A nanobody at this site has to solve a problem of mixed chemistry. The surface combines aromatic and aliphatic side chains, which favor burial, with acidic groups and exposed backbone, which need polar partners once water is pushed aside. The target is a Clostridium protein annotated as GTP cyclohydrolase 1 type 2. Every structure and outcome here is computed, so however reasonable an effect on binding sounds, nobody has measured it.

Here is the target: MNYTKVKFEIYLPFDFVEKLREGINRTGALTVGKYDNCISITEVSGYYRPLKGSDPYLGKANSLSIQKEAKMEFTCSKDLALEVINVIKNIHPYEEPVYNIIPVIN

And here is the starting nanobody: EVQLVESGGGLVQAGGSLRLFCAASGFTIGKYHIAWLRQAPGKRREWVALINSSGNTLYADSVKDRFTISRDNAKNTVSLQMNSLKPEDTAIYFCARVRERFDALWGQGTQVTVSS

Modelled complex:
Amino acid sequence: MNYTKVKFEIYLPFDFVEKLREGINRTGALTVGKYDNCISITEVSGYYRPLKGSDPYLGKANSLSIQKEAKMEFTCSKDLALEVINVIKNIHPYEEPVYNIIPVIN
Amino acid sequence: EVQLVESGGGLVQAGGSLRLFCAASGFTIGKYHIAWLRQAPGKRREWVALINSSGNTLYADSVKDRFTISRDNAKNTVSLQMNSLKPEDTAIYFCARVRERFDALWGQGTQVTVSS
């Protein structure tokens, strides 16, 4: 199967949602017909347990932690994917942001 | 040993200024994204300011035009200049190097208290 579009799923702190939306919108990736800024935002609970030897300032080792974050989703042309990745890396507060790029049919 | 240590917190009257410092040891601070966050009692920790490895800066809307993040590579520090302080700025302020969602290096925090 061929695909011309990809779906982005980006996890980030809520404080950065608006800045990231604005940056991605400037690439044209959020345009659908006569509308731009077309995204969906979902609140998610991220579960994790820091293992022994982890940084003590991120909660306690061996304790299950729950952190609320935003999940940003949108579909765009695959041709814009590299530009969008560069915007994510420039705006996202994490050096290694968590995001998925998923081929979509249609 | 890899560390971040905050300093410069204190008590200040509303309208006043403080400058916070974040000193890195064991790594070169300018090669990483460095953020300031704050946590008021009973509230979640929130992002305040970010300076990325390319030197670009981002601010929370609540502090934009009042706070300035900057980096001094010679001293291996990042600082936060806080002007026009308000009682709602009262919090423990942390600096952090955040690699990914669950992998961060944090300082111990410095208390900032703004009295009315």

Numbering runs sequentially along each chain, with no antibody scheme. Mutations are always in the nanobody, and each mutant is compared with the template, the best design so far.

We begin with histidine 33 to asparagine and glutamate 100 to serine. His33, in CDR1, lies against the target's Glu95 and shares a backbone hydrogen bond with it, while Glu100, in CDR3, sits beside the target's Glu96. The mutant ranks better and becomes the template. Asn33 keeps the old contacts and adds a hydrogen bond to the backbone of the target's Pro93, and Ser100 removes a pairing of like charges. Either could explain the gain.

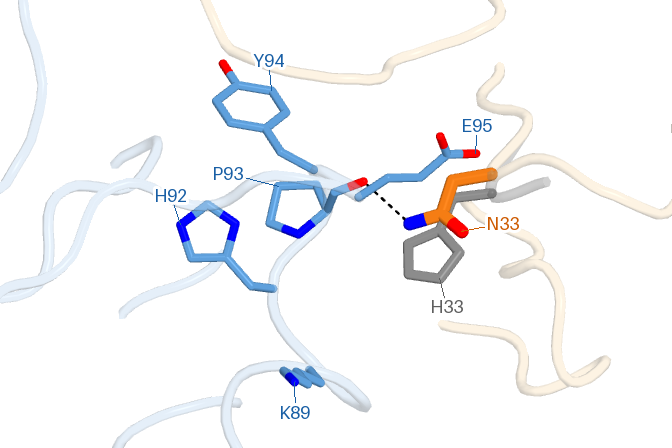
Histidine 33 to asparagine near the target's Pro93 and Glu95, with the old side chain gray, the new one orange and target residues blue. Each close-up shows one of several predicted models, with close polar atoms joined by dashes; the text follows the consensus of the predictions, so the two can differ.

Next come leucine 50 to phenylalanine and phenylalanine 102 to leucine. Leu50, in CDR2, rests on the target's Phe16 and Pro93, and Phe102, in CDR3, on its Tyr48. This one ranks worse. Both replacements keep those partners, and Phe50 also reaches the target's Ile91, but the nanobody's Tyr59 loses its backbone hydrogen bond to the target's Lys19. The larger ring may nudge CDR2 out of place.

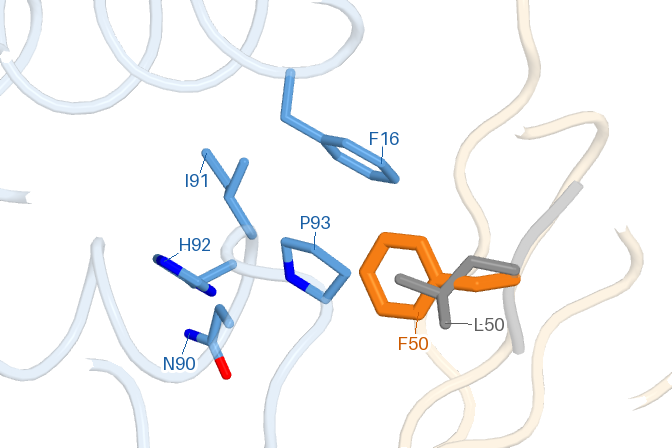
Leucine 50 to phenylalanine beside the target's Phe16, Ile91 and Pro93.

Now take lysine 31 to arginine and arginine 99 to lysine. Lys31 only grazes the target's Glu95. Arg99 pairs backbone to backbone with Glu95 and Glu96 and forms a salt bridge with the latter. The ranking hardly moves, so the template stays. Arg31 remains peripheral and Lys99 preserves those bonds, as we might expect when charge is conserved.

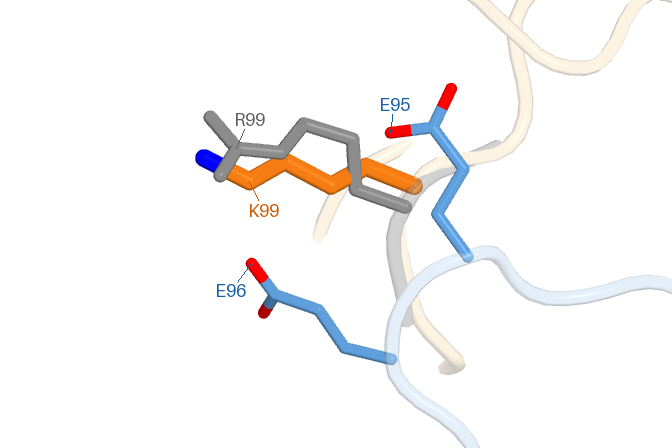
Arginine 99 to lysine with the target's Glu95 and Glu96.

What about arginine 99 to leucine, with phenylalanine 102 to tyrosine? The first removes the charge facing the target's Glu96, and the second adds a hydroxyl to the ring on its Tyr48. The mutant ranks about level. Tyr102 still meets Tyr48, and Leu99 lies against both glutamates with its backbone bonds intact, suggesting that the salt bridge is dispensable.

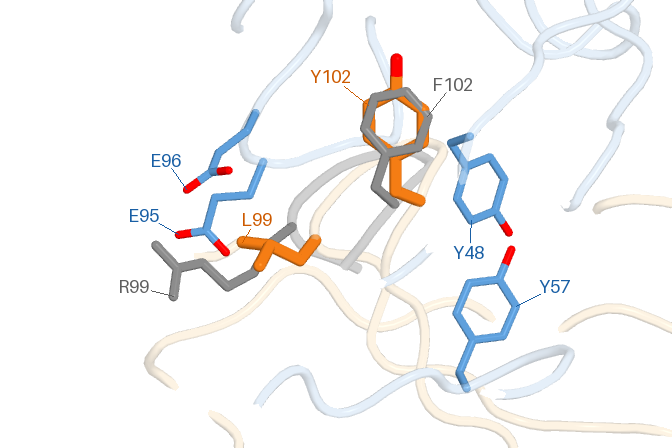
Arginine 99 to leucine and phenylalanine 102 to tyrosine, with the target's Tyr48, Glu95 and Glu96.

We turn to tyrosine 32 to phenylalanine and arginine 99 to tryptophan. Tyr32 brushes the target's Glu95, beside the backbone pairing made by Arg99. The result ranks worse. Phe32 stays marginal and Trp99 keeps the pairing, but the framework's Trp47 loses touch with the target's Pro13 and Tyr94. Perhaps the bulky indole alters how the nanobody sits.

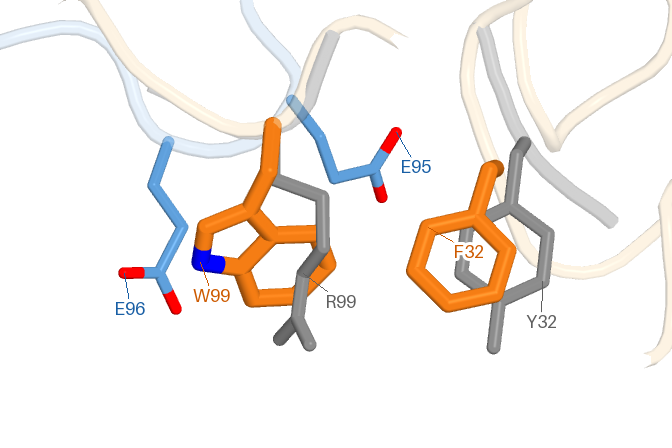
Arginine 99 to tryptophan and tyrosine 32 to phenylalanine, near the target's Glu95 and Glu96.

In CDR2, consider asparagine 52 to lysine and leucine 58 to isoleucine. Asn52 hydrogen-bonds to the backbone of the target's Asn90, and Leu58 sits against its Phe16, Lys19 and Ile91. This mutant ranks far better, and both mutations are carried forward. Ile58 keeps the same neighbors, while Lys52 bonds to the backbone of the target's Lys89 and His92. A helix ends here, and its free carbonyls should welcome an ammonium group, though we cannot separate that from better packing by isoleucine.

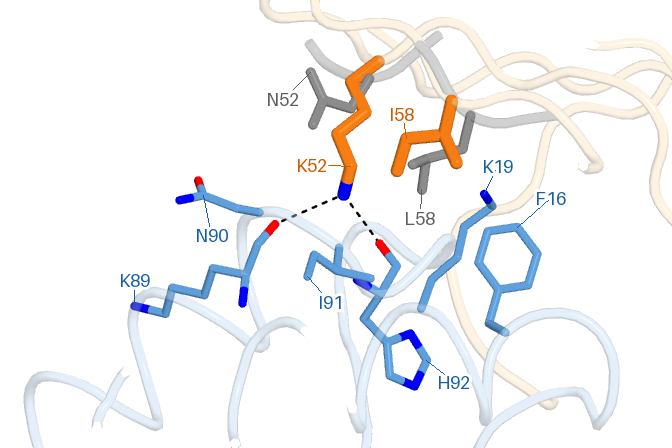
Leucine 58 to isoleucine and asparagine 52 to lysine, with the target's Phe16, Lys19 and Lys89 through His92.

Back in CDR3, we have phenylalanine 102 to tryptophan and leucine 105 to isoleucine. Phe102 leans on the target's Tyr48, and Leu105 skims its Asp55 and Tyr57. There is no real change in rank. Trp102 extends to the target's Gly46 and Ile105 settles against Asp55, so there seems to be room here, but little reward for filling it.

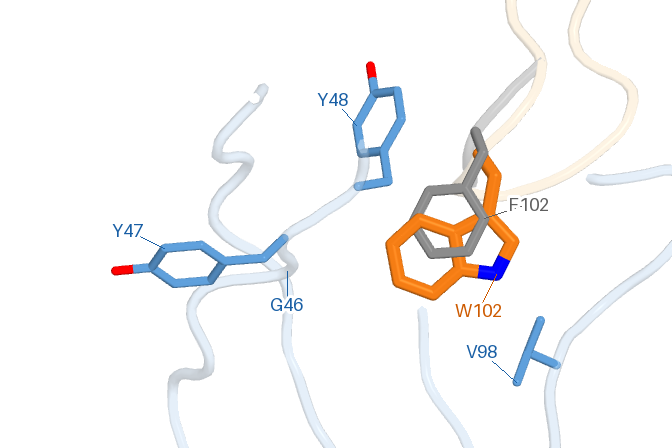
Phenylalanine 102 to tryptophan beside the target's Gly46 and Tyr48.

Serine 100 to isoleucine comes with alanine 104 to isoleucine. Ser100 lies just within reach of the target's Tyr94 and Glu96, and Ala104 of its Leu58. The pair ranks about the same. Ile100 meets Glu96 and Ile104 meets Tyr94, but the nanobody's Asp103 approaches the target's Asp55, and that repulsion may offset the added packing.

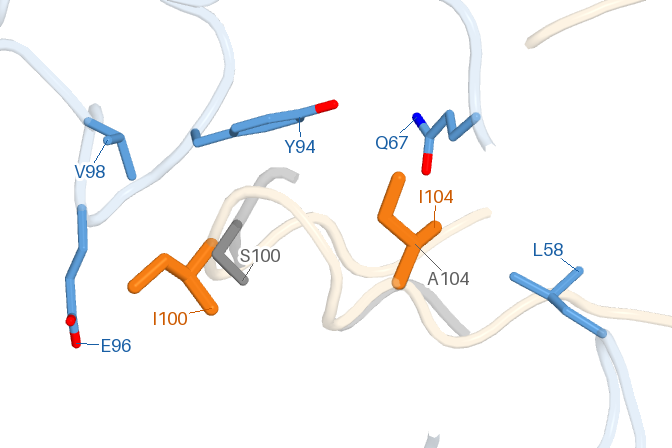
Serine 100 and alanine 104, each to isoleucine, near the target's Leu58, Tyr94 and Glu96.

Now leucine 50 to tryptophan and phenylalanine 102 to glutamine change the residues on the target's Phe16 and Pro93 and on its Tyr48, respectively. The mutant ranks far worse. Those contacts survive, but the pose shifts, and the nanobody loses Asn33's bond to Pro93, Ile58's contact with Phe16 and Arg101's with the target's Tyr11. Crowding at 50 is plausible, although losing the ring at 102 may contribute.

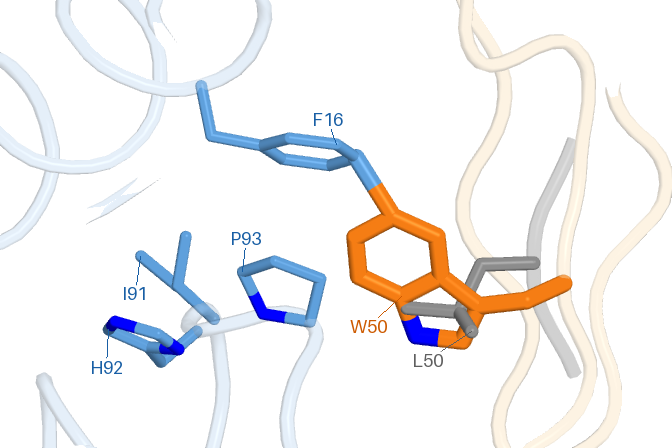
Leucine 50 to tryptophan beside the target's Phe16 and Pro93.

Consider tyrosine 59 to phenylalanine and leucine 105 to phenylalanine. Tyr59 has a backbone hydrogen bond with the target's Lys19, and Leu105 is at the fringe, near its Asp55 and Tyr57. The rank is essentially unchanged. Phe59 keeps the bond, which evidently needs no hydroxyl, and Phe105 rests on Tyr57 without apparent benefit.

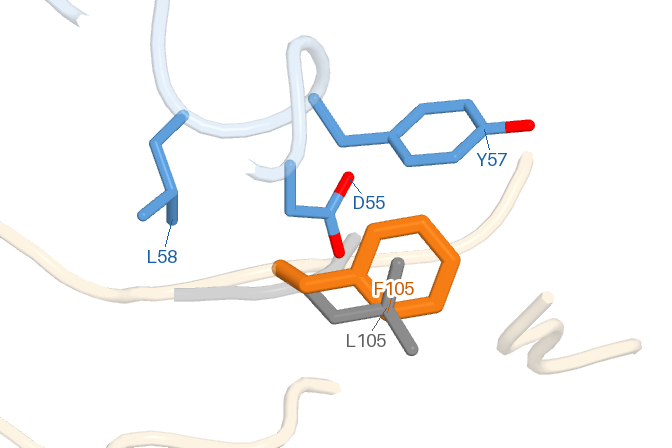
Leucine 105 to phenylalanine near the target's Asp55 and Tyr57.

Then we have arginine 99 to serine and serine 100 to phenylalanine. In this template Arg99 makes backbone bonds and salt bridges with both Glu95 and Glu96 of the target, while Ser100 makes only glancing contact. This combination ranks far worse. Ser99 retains just the backbone link to Glu95, Phe100 meets the target's Val98, and the nanobody's Phe102 picks up new contacts. The loop appears to rearrange at the expense of its pairing with Glu96.

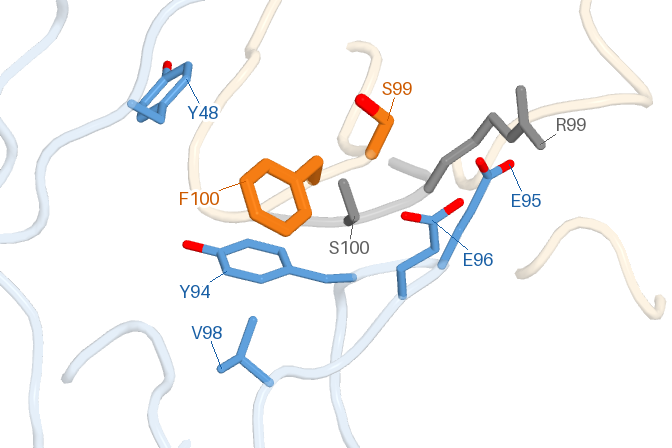
Arginine 99 to serine and serine 100 to phenylalanine, with the target's Glu95, Glu96 and Val98.

The next mutant carries leucine 50 to lysine and phenylalanine 102 to tryptophan, again replacing the partners of the target's Phe16 and Pro93 and of its Tyr48. It ranks far worse. The prediction settles on no reliable arrangement, so there are no contacts to interpret. Since Trp102 was tolerated earlier, suspicion falls on placing a charge against a nonpolar patch.

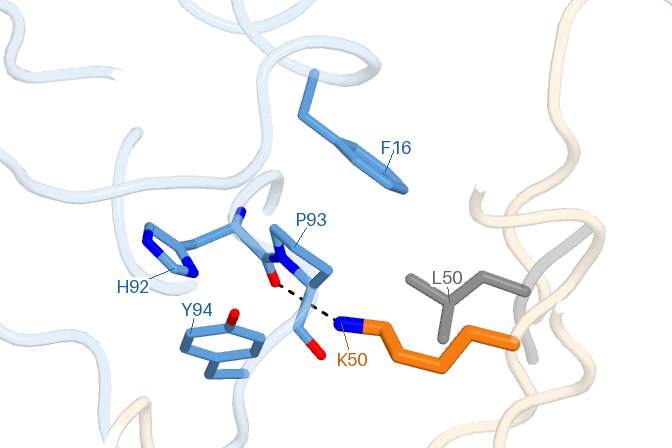
Leucine 50 to lysine, with the target's Phe16 and Pro93.

Take arginine 99 to phenylalanine and serine 100 to proline, where Arg99 holds the target's two glutamates and Ser100 grazes its Tyr94 and Glu96. Here the mutant ranks far worse. Phe99 finds no stable partner, Pro100 only brushes Tyr94, and the nanobody's Trp47 and Ile58 lose some packing. Proline restricts the backbone and may prevent the pairing next door, though the ring at 99 could share the blame.

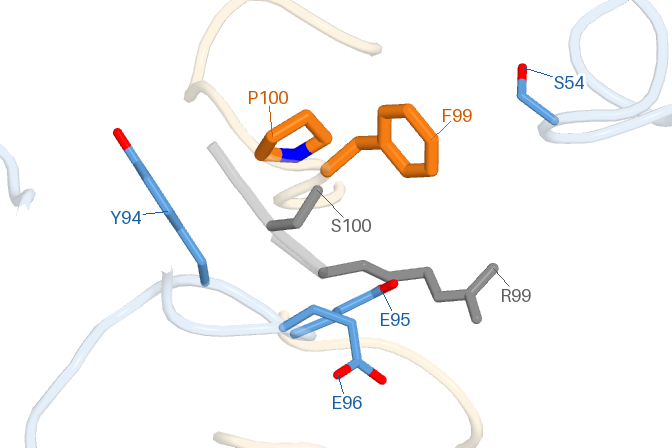
Arginine 99 to phenylalanine and serine 100 to proline, near the target's Tyr94, Glu95 and Glu96.

Further along CDR3 come arginine 101 to phenylalanine and alanine 104 to glutamine. Arg101 forms a salt bridge with the target's Glu69 and touches its Tyr11, Tyr94 and Val98, while Ala104 hardly reaches its Leu58. The mutant ranks better and is our new template. Phe101 lies across the target's strands at Gly46, Tyr48, Gln67 and Glu69, Gln104 hydrogen-bonds to Tyr94, and the framework's Arg44 regains a salt bridge with the target's Asp15. A flat ring may suit this surface, particularly as glycine leaves space for it.

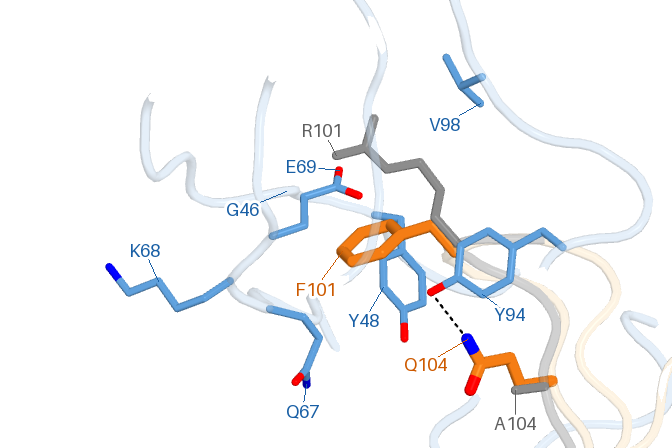
Arginine 101 to phenylalanine and alanine 104 to glutamine, with the target's Gly46, Tyr48, Gln67, Glu69 and Tyr94.

Now we try asparagine 33 to glutamate and tyrosine 59 to threonine. Asn33 bonds with the target's Pro93 and Glu95, and Tyr59 with its Lys19. Against the template, this ranks far worse. Glu33 bonds to the backbone of Glu95 but gives up Pro93, and Thr59 loses its hydrogen bond. A carboxylate cannot donate to a carbonyl and would repel Glu95, so both mutations have a plausible cost.

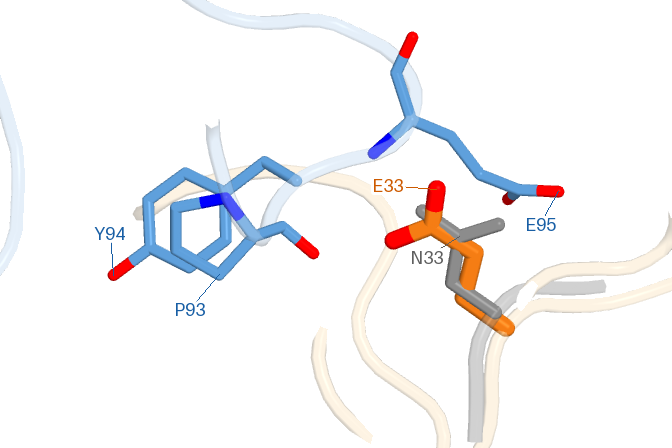
Asparagine 33 to glutamate beside the target's Pro93 and Glu95.

Tyrosine 32 to arginine is paired with leucine 50 to lysine. Tyr32 now rests on the target's Glu95, and Leu50 on its Phe16 and Pro93. The outcome is a far worse rank. Arg32 gains a salt bridge with Glu95, but Lys50 leaves Phe16 and bonds to the backbone of the target's His92, which the nanobody's Lys52 relinquishes. The lysines seem to compete, while the nonpolar contact is sacrificed.

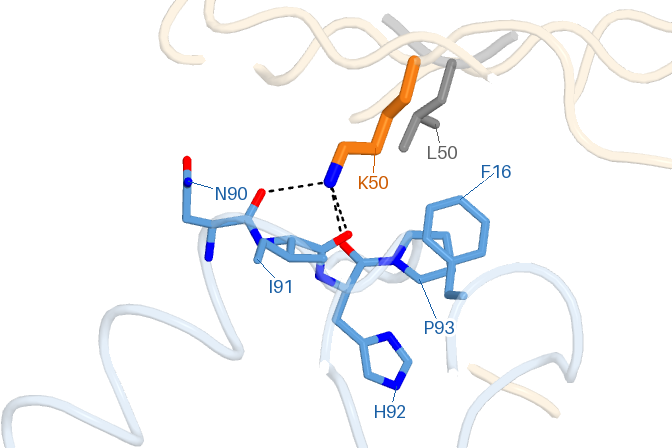
Leucine 50 to lysine with the target's Phe16, His92 and Pro93.

Next are arginine 99 to serine and glutamine 104 to isoleucine, replacing the residues bonded to the target's two glutamates and to its Tyr94. This mutant ranks level with the template. Ile104 loses the hydrogen bond, but Ser99 keeps its backbone pairing with both glutamates and adds a bond to Glu95. That suggests serine's earlier setback depended on Phe100, and that Phe101 may matter more than Gln104.

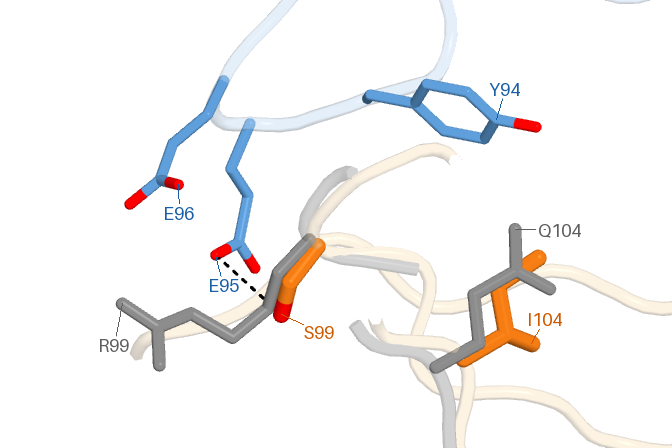
Arginine 99 to serine and glutamine 104 to isoleucine, with the target's Tyr94, Glu95 and Glu96.

With tyrosine 32 to histidine and serine 100 to valine, we alter the ring on the target's Glu95 and the small residue near its Tyr94 and Glu96. The ranking holds steady. His32 gains a hydrogen bond to Glu95 as the nanobody's Arg99 loses its salt bridge there, perhaps an even exchange, and Val100 stays peripheral.

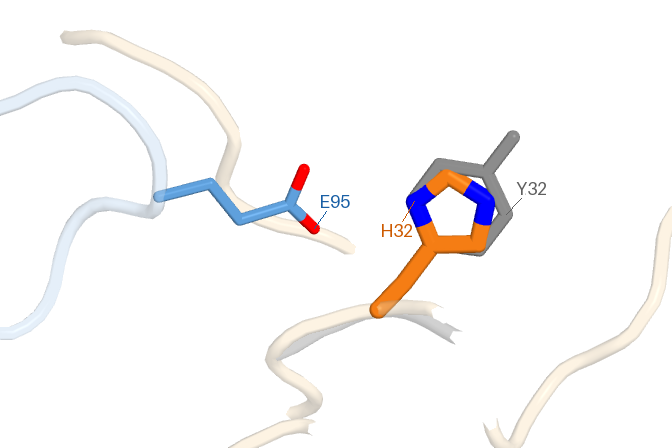
Tyrosine 32 to histidine beside the target's Glu95.

We also have lysine 31 to asparagine and valine 98 to glycine. Lys31 scarcely meets the target, whereas the nanobody's Val98 sits against the target's Tyr94 and pairs backbone to backbone with its Glu95. The mutant ranks far worse. Asn31 is equally remote, but Gly98 loses both the packing and the pairing. Valine favors an extended backbone, and flexible glycine probably fails to hold that shape.

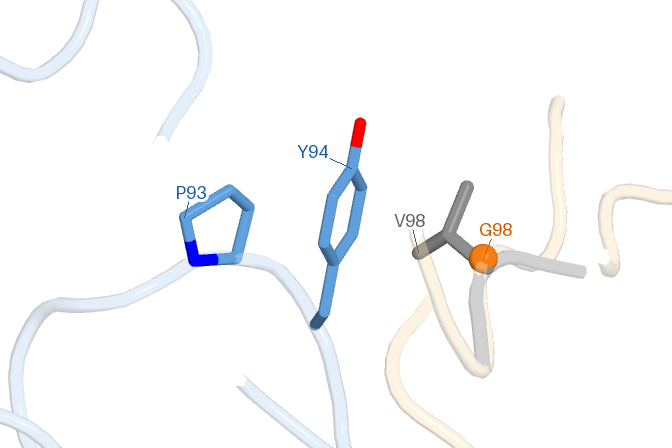
Valine 98 to glycine near the target's Pro93 and Tyr94.

The best design overall is therefore the template carrying Asn33, Lys52, Ile58, Ser100, Phe101 and Gln104. It ranks far better than the start, and its interface is predicted with confidence.

Here is its sequence: EVQLVESGGGLVQAGGSLRLFCAASGFTIGKYNIAWLRQAPGKRREWVALIKSSGNTIYADSVKDRFTISRDNAKNTVSLQMNSLKPEDTAIYFCARVRSFFDQLWGQGTQVTVSS

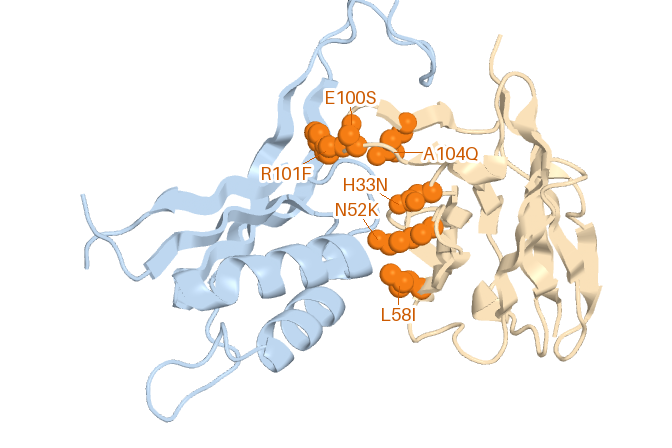
The final complex, with the target pale blue, the nanobody pale orange and side chains that differ from the start as orange spheres.

So what does this target want? The predictions favor a CDR3 that pairs its backbone with the target's Glu95 and Glu96, with valine at nanobody position 98 covering the target's Tyr94. Position 99 accepts arginine, lysine, leucine or serine in designs that keep this pairing. They also favor hydrogen-bond donors for the target's exposed backbone, with Asn33 facing Pro93 and Lys52 facing Lys89, Asn90 and His92.

Around the target's Phe16, the preferred residues are the nanobody's unaltered Trp47 and the medium-sized aliphatic Leu50 and Ile58. Rings at 101 and 102 suit the strand surface around the target's Tyr48. Arg44 and Asp61, never varied, complement the target's Asp15 and Lys19, and an aromatic residue at 59 keeps the backbone bond to Lys19.

Although mutations always come in pairs here, the predictions argue against bulk or charge at 50, acids at 33 or 100, glycine at 98, large rings at 99, and proline or phenylalanine at 100. Extra contact at the fringe, as at 105, brings no evident gain in predicted binding.